The target is a chalcone isomerase family protein from Bowmanella denitrificans. Its binding site spans a glutamate-rich helical face and a neighboring stretch of strands and loops bearing aromatic and other hydrophobic side chains.

The target's sequence is: MTVKYYLVLISLLFSLSVQASPISDLKLVGQARLSLWVWDIYDSSLYTADGTYQPERFPQVLQIRYLRDIKAQELLETTAEQWQKLGLWSSQSEGWLDQLASLWPDIKRGDTLELEVKPDKTSVFYFNGEELGRIQAPDFADSFLAIWLSENTEYPKVREQLIGRVKT

The starting design, a 66-residue minibinder, is: DLEERLRGKGRYERIFIIRQVRRKELLDRIEAIEASSDPDSGPARAELEELRQALISMNPFYPSEQ

Predicted starting complex, target first:
């Protein structure tokens, strides 16, 4: 009898320690793996409320599970480079990069980084299920998602898979 | 030459230039090894692996060269 109550209590404690996933009430739109030659870089997934993609329909969650170690500095420099290549660089971009620098850790193989864009276009970053921080700027949400989802993305195969046009 | 290209550039222009130069250098060296007389030698394979790992580690997204 006493051991039985301890097992129930332990189960409840584990349940209380589980953080809510940003995708728990969302549906998968599509998935893509980025590879270079024979090496896999990451797996990505896009989630929306109804499992379909429209450019300005939120919430959207972009989930990236890395298959390699990546330094936070490389994530920041790549973001800056992509915004410049996409013609999205603005007077706000340096401030956004400074905020990302304070949020993003170094990535180890198997780590997950998630961006949730809420209906009010607030961006929330999660690392392995834990919230890292928020950027309350609709233009940030548009600019960051554009790296993968713009019609001008450098990753057109990844885009088509993420938005559900091509089955993986 | 790199110092001259960077003169008078802002922080993010410098980042862009440095990354383009580094990426080009890695890709040019890979191409040179692949075009050499013995691209499958032990030393060549080791250098290719090292260069490809450096390229991947440098950029978590592989950009197309346009």
């Amino acid at each position: 009898m006493t051991v039985k109550y301890y097992l129930v209590l332990i189960s409840l404690l584990f349940s209380l320690s589980v953080q809510a996933s940003p995708i728990s009430d969302l549906k998968l739109v599509g998935q893509a793996r980025l590879s270079l030659w024979v090496w896999d870089i990451y797996d990505s997934s896009l989630y929306t409320a109804d499992g379909t993609y429209q450019p300005e329909r939120f919430p959207q969650v972009l989930q990236i599970r890395y298959l390699r170690d990546i330094k936070a500095q490389e994530l920041l420099e790549t973001t800056a480079e992509q915004w410049q290549k996409l013609g999205l660089w603005s007077s706000q971009s340096e401030g956004w990069l400074d905020q990302l620098a304070s949020l993003w850790p170094d990535i180890k193989r198997g780590d997950t980084l998630e961006l949730e864009v809420k209906p009010d276009k607030t961006s929330v970053f999660y690392f392995n299920g834990e919230e890292l921080g928020r950027i309350q700027a609709p233009d940030f949400a548009d600019s960051f998602l554009a790296i993968w989802l713009s019609e001008n993305t450098e990753y057109p195969k990844v885009r088509e898979q993420l938005i559900g046009r091509v089955k993986t | 030459d790199l110092e001259e290209r960077l003169r008078g550039k802002g922080r993010y222009e410098r980042i862009f230039i440095i990354r383009q130069v580094r990426r080009k250098e890695l890709l040019d060296r890979i191409e040179a090894i692949e075009a050499s007389s013995d691209p499958d030698s032990g030393p060549a394979r080791a250098e290719l692996e090292e260069l490809r790992q450096a390229l991947i580690s440098m950029n978590p997204f592989y950009p197309s060269e346009q």

The binder's second helix lies against the acidic face, its third helix meets the target's Trp37 and Trp39, and the loop that follows reaches toward the target's Thr78 and Trp148. All structures and binding effects here are a prediction model's presumably sensible guesses, not measurements.

The first round makes the replacement R52Q in the binder's third helix, where Arg52 rests on the target's Trp37 and Trp39. Could this boost affinity? Yes, the predicted gain is large. Gln52 keeps both contacts and adds a hydrogen bond to Trp39, so a shorter, neutral amide probably suits these rings better. R52Q is carried forward in the best design so far.

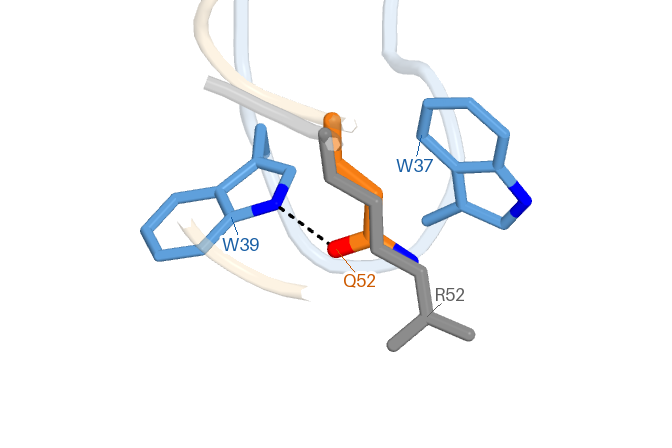
R52Q, with the old side chain in gray, the new one in orange, and the target's Trp37 and Trp39 in blue. Dashes in these pictures mark polar contacts in a single prediction; a bond that most other predictions lack is treated as absent in the text.

The binder's Gln52 now shares the target's Trp37 with Leu55, one helical turn away. What do Q52M and L55I together do to the interaction? They are predicted to loosen it. Both new residues keep their tryptophan contacts, but methionine does not reproduce the hydrogen bond to Trp39. That is a plausible cause, although this round cannot separate the two replacements.

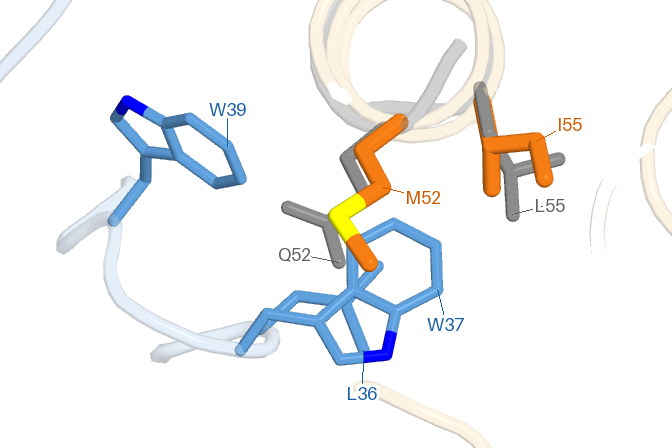
Q52M and L55I beside the target's Leu36, Trp37 and Trp39.

Gln53, also in the third helix, touches the target's Trp39 and hydrogen-bonds to its Arg68. Does the Q53T variant outperform the best design so far? No, it is predicted to underperform badly. The binder can no longer be placed reliably, so there are no new contacts to interpret. Threonine may be too short to reach these partners, and its branched side chain tends to suit helices poorly.

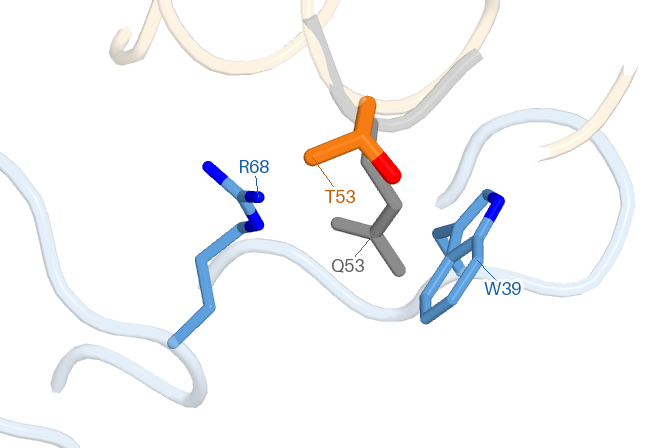
Q53T with the target's Trp39 and Arg68.

In the binder's second helix, Tyr12 nestles among the target's Ala80, Trp89, Glu94 and Leu97. At a best estimate, does Y12Q strengthen, weaken or preserve binding? It weakens binding greatly, by this estimate, and the arrangement of the complex becomes uncertain. A polar amide presumably cannot stand in for a broad ring on this largely hydrophobic patch.

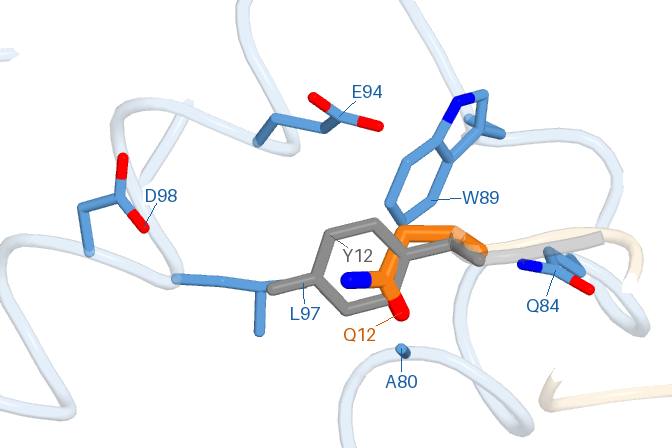
Y12Q near the target's Ala80, Trp89, Glu94 and Leu97.

Q52M, this time alone, replaces the binder glutamine that touches both target tryptophans and bonds to Trp39. Is it predicted to improve on the best design so far? No, it is a large step backward. Met52 leaves Trp39 and lies against the target's Leu36 and Trp37. Neither arginine nor methionine makes glutamine's hydrogen bond, which suggests that the bond matters. L55I appears to have softened the loss in the earlier pairing.

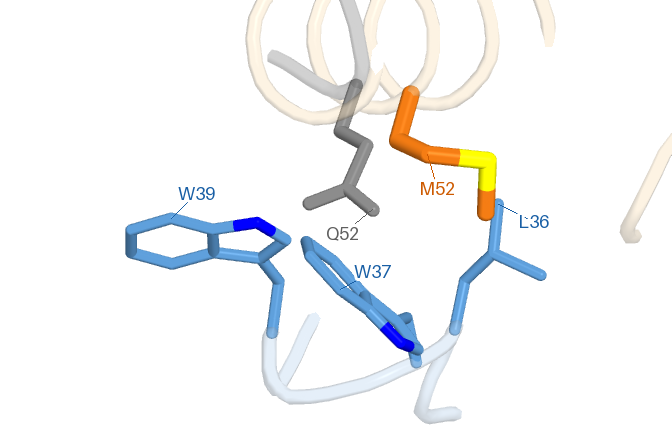
Q52M with the target's Leu36, Trp37 and Trp39.

Q53N shortens the binder residue that meets the target's Trp39 and Arg68, while N59F enlarges a loop residue that only grazes its Thr78 and Glu81. Could the pair boost affinity? No, it is expected to reduce binding. Asn53 still bonds to Arg68 but loses Trp39, and Phe59 finds no firm partner. Thinner coverage of Trp39 may be responsible, though neither replacement is tested alone.

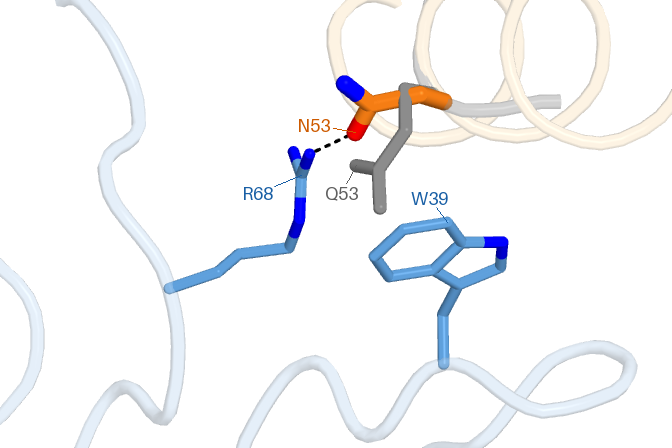
Q53N beside the target's Trp39 and Arg68.

Phe61, in the binder's loop, occupies a pocket formed by the target's Leu75, Thr78, Thr79, Ile147 and Trp148. What does F61M do to the interaction? In the model, it loosens it. Met61 makes no lasting contact, and the adjacent Pro60 loses the target's Ile70, Glu74 and Leu75. A rigid ring probably anchors this loop better than a flexible chain, even a hydrophobic one.

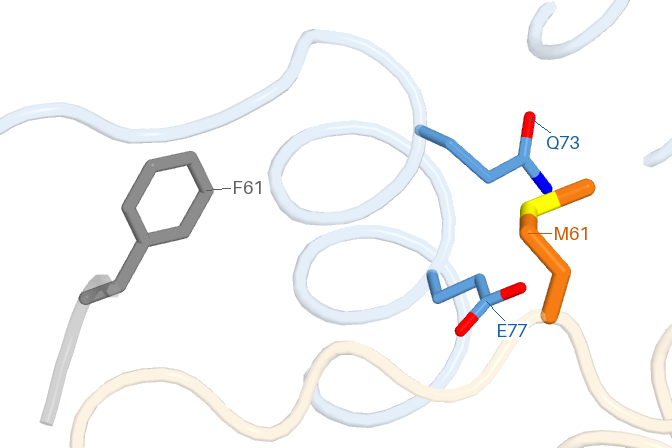
F61M near the target's Gln73 and Glu77, with the old binder laid onto the new pose.

At the end of the third helix, Met58 hydrogen-bonds through its backbone to the target's Thr78. Does the M58Y variant bind better than the best design so far? No, its predicted binding is far worse. Tyr58 has no stable hold on the target, and the binder's Arg19 loses its salt bridge to the target's Glu74. Since the original bond uses the backbone, the ring may act indirectly by shifting the helix end.

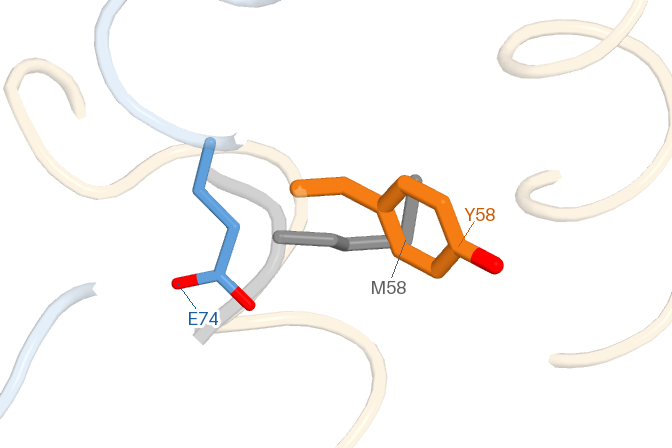
M58Y with the target's Glu74.

Y12K puts lysine where the binder's tyrosine covers the target's Ala80, Trp89, Glu94 and Leu97. Is binding likely to strengthen, weaken or stay the same? It weakens, by the computed estimate. Lys12 touches the target's Gln84 and forms a backbone hydrogen bond with it, but keeps only Trp89 of the old partners. A slender, charged chain seems a poor cover for this patch.

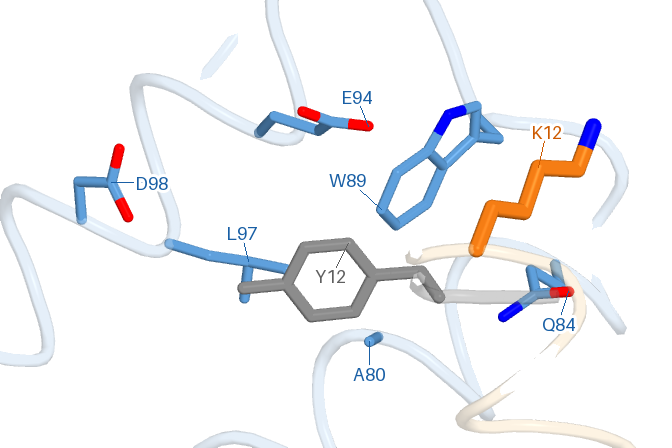
Y12K near the target's Ala80, Gln84, Trp89 and Leu97.

Ser64, near the binder's tail, just brushes the target's Glu154. Is S64R predicted to be an improvement on the best design so far? No, it is a step backward. Arg64 settles against the target's Leu36 and Trp37 instead of pairing with the glutamate. These added contacts do not explain the decline.

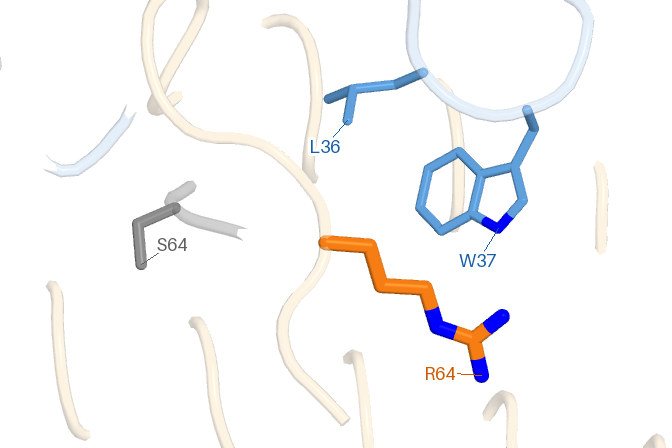
S64R beside the target's Leu36 and Trp37, with the old binder superimposed on the new pose.

M58N places a small polar residue at the binder position whose backbone bonds to the target's Thr78. Could it raise affinity? No, binding is predicted to fall. That bond disappears, as do the links from binder Arg19 to target Glu74 and from binder Gln52 to target Trp39 by salt bridge and hydrogen bond, respectively. With both tyrosine and asparagine faring worse, methionine may help position the surrounding binder.

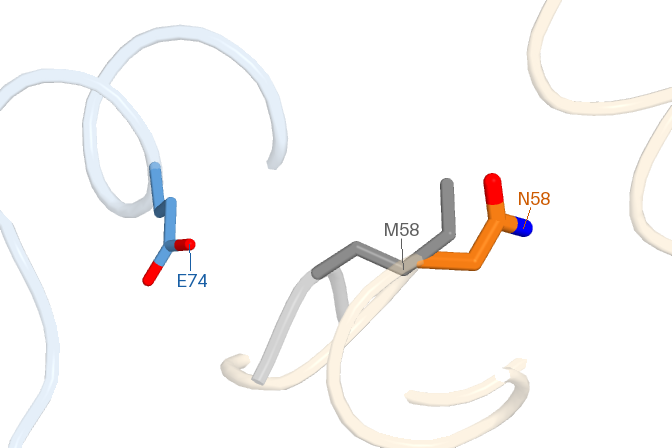
M58N with the target's Glu74.

The binder's Phe16, in the second helix, lies across the target's Glu81, Gln84 and Lys85, while binder Gln53 meets target Trp39 and Arg68. How do F16E and Q53Y affect the interaction? They loosen it, according to the prediction. Glu16 brings a negative charge close to Glu81, and Tyr53 keeps Trp39 but drops the bond to Arg68. Repulsion, reduced packing and the missing bond could each contribute.

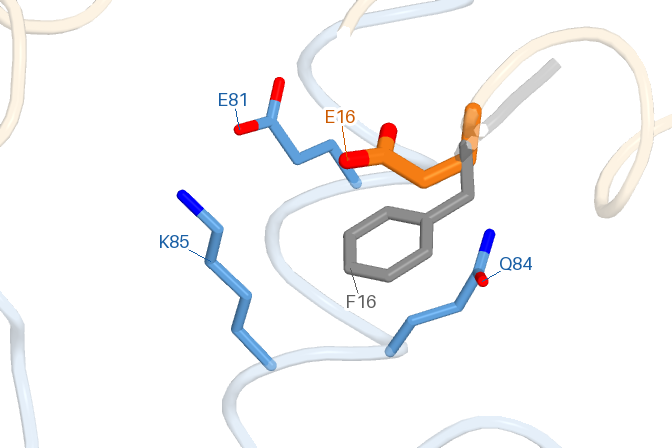
F16E with the target's Glu81, Gln84 and Lys85.

Y12F removes the hydroxyl from the binder ring on the target's Trp89 patch, and S64Y enlarges the tail residue that skims its Glu154. Does this variant outperform the best design so far? No, they are predicted to perform alike, and neither replacement is kept. Phe12 retains all of tyrosine's packing partners, while Tyr64 hardly reaches the target's Leu36. Unless the two effects cancel, the ring at position 12 seems to matter more than its hydroxyl.

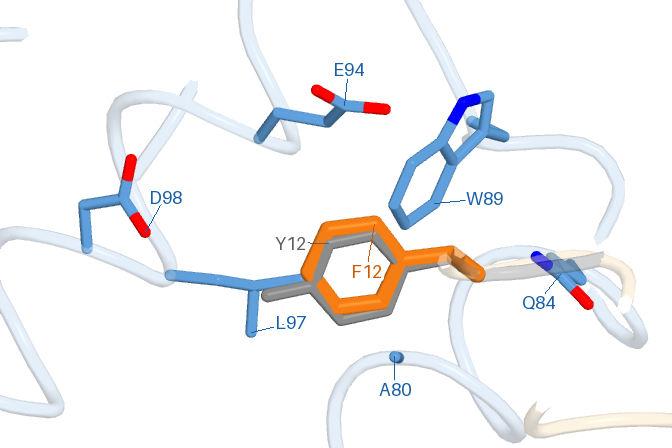
Y12F among the target's Ala80, Trp89, Glu94 and Leu97.

Along the binder's second helix, Arg23 forms a salt bridge with the target's Glu81, close to its like-charged Lys85, and Ile30 touches the target's Trp37. Would R23Q with I30Y strengthen, weaken or preserve binding? The estimate is that they weaken it. Gln23 scarcely meets Glu81, while Tyr30 stays on Trp37 and adds a hydrogen bond. The lost salt bridge may outweigh that gain, but the two effects are not separated.

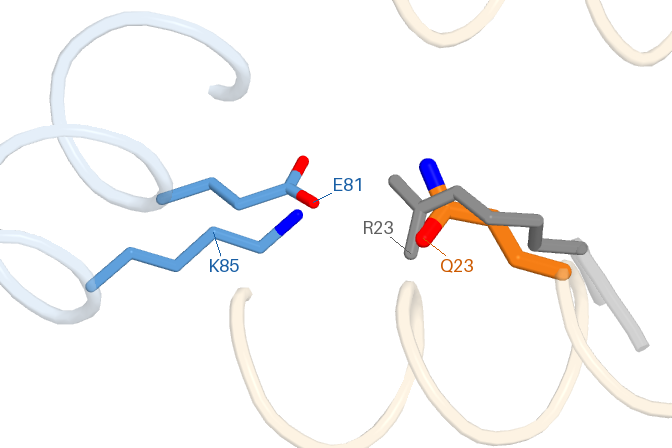
R23Q beside the target's Glu81 and Lys85.

Y12L swaps the binder's ring for an aliphatic side chain where it meets the target's Ala80, Trp89, Glu94 and Leu97. Is this predicted to improve on the best design so far? No, it is a setback. Leu12 reaches only the target's Gln84 and Trp89. Taken with glutamine, lysine and phenylalanine, this suggests that the patch needs an aromatic ring's breadth as well as hydrophobicity.

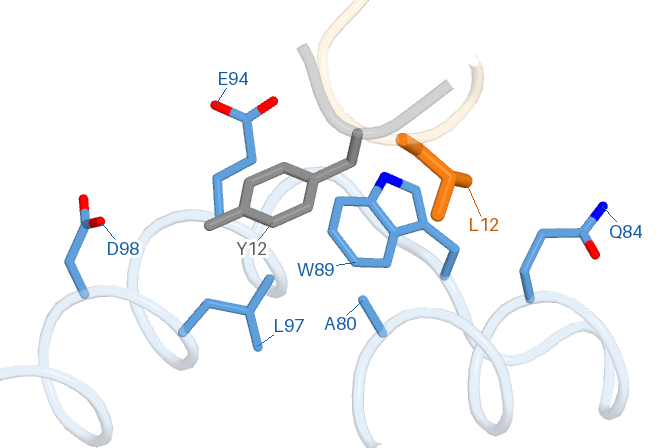
Y12L near the target's Ala80, Gln84, Trp89 and Leu97.

F61V shrinks the binder residue seated among the target's Leu75, Thr78, Thr79, Ile147 and Trp148. Could it boost binding? No, predicted binding drops sharply. Val61 sits outside the pocket, with only glancing contact to the target's Leu34 and Ile41. Valine is probably too short to fill the space, which would fit its faring worse than methionine.

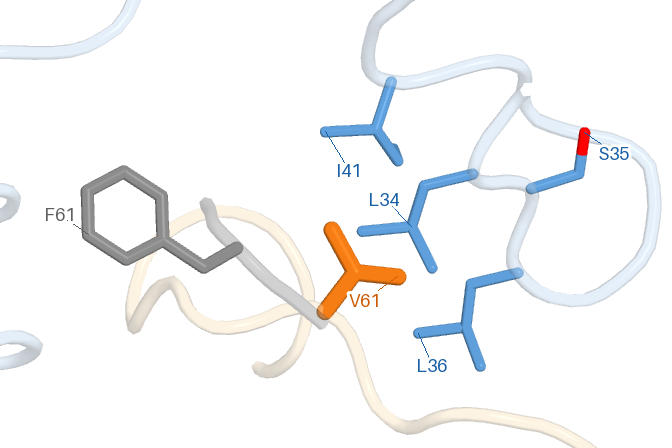
F61V near the target's Leu34 and Ile41, with the old binder laid onto the new pose.

F61Y adds a hydroxyl to the binder's ring in that same pocket, while S64A trims the serine that brushes the target's Glu154. What happens to the interaction? It is predicted to tighten greatly. Tyr61 keeps the pocket contacts, hydrogen-bonds to the target's Thr79 and gains a backbone hydrogen bond with its Tyr42. Ala64 only grazes the target's Leu36. The contacts point to tyrosine satisfying a polar group in the pocket, although alanine's share is not isolated. Both replacements join R52Q in the best design so far.

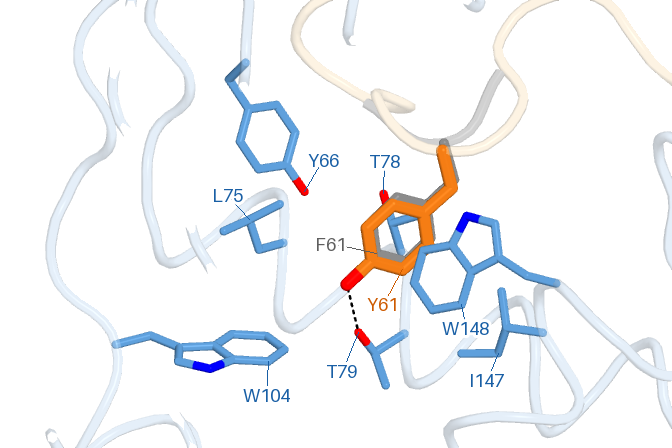
F61Y among the target's Leu75, Thr78, Thr79, Ile147 and Trp148.

In this design, the binder's loop residue Pro63 leans on the target's Leu36 and Ile41. Does the P63E variant outperform the best design so far? No, it is predicted to fall far short. Glu63 moves to the target's Tyr155, and binder Tyr61 loses its backbone bond with target Tyr42. Proline's rigid, nonpolar ring likely shapes the loop and suits its hydrophobic neighbors better than a flexible acid.

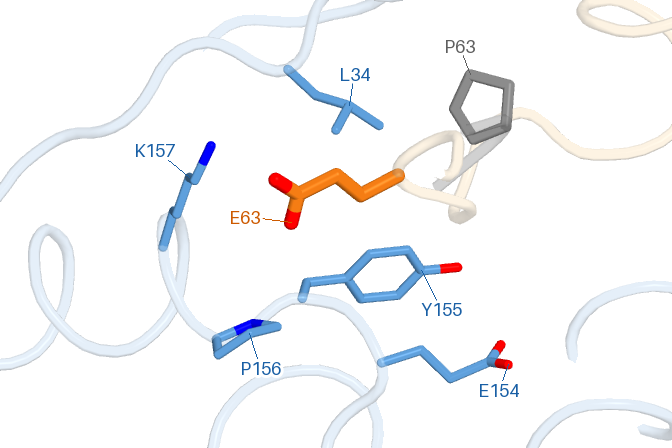
P63E near the target's Leu34, Glu154 and Tyr155, with the old binder superimposed on the new pose.

The best design overall carries R52Q, F61Y and S64A. Its interface is confidently modelled, and it is predicted to bind far better than the starting design.

Its sequence is: DLEERLRGKGRYERIFIIRQVRRKELLDRIEAIEASSDPDSGPARAELEELQQALISMNPYYPAEQ

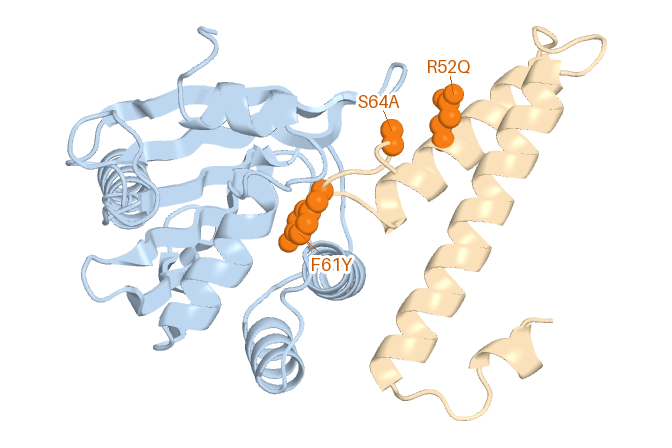
The whole final complex, with the target in pale blue, the binder in pale orange and the side chains that differ from the start as orange spheres.

Against this target, the predictions favor two aromatic anchors on the binder. Position 12 takes tyrosine, or apparently phenylalanine, over the target's Trp89 and Leu97. Position 61 needs a ring in the pocket beside the target's Trp148, and the best design uses a tyrosine that also bonds to the target's Thr79. Glutamines at binder positions 52 and 53 suit the target's Trp39, with Gln52 supplying a hydrogen bond, while Ile30, Leu55 and Ile56 cover the target's Trp37.

The favored design also keeps Arg19 and Arg23 facing the target's glutamates, Phe16 lying along that helix, and Met58 and Pro63 flanking the loop anchor. The predictions argue against nonaromatic residues at either anchor, methionine at 52, threonine at 53, tyrosine or asparagine at 58, glutamate at 63 and arginine at 64. Less certainly, because the evidence comes from paired replacements, they also discourage placing an acid beside the target's Glu81 or giving up a salt bridge to it.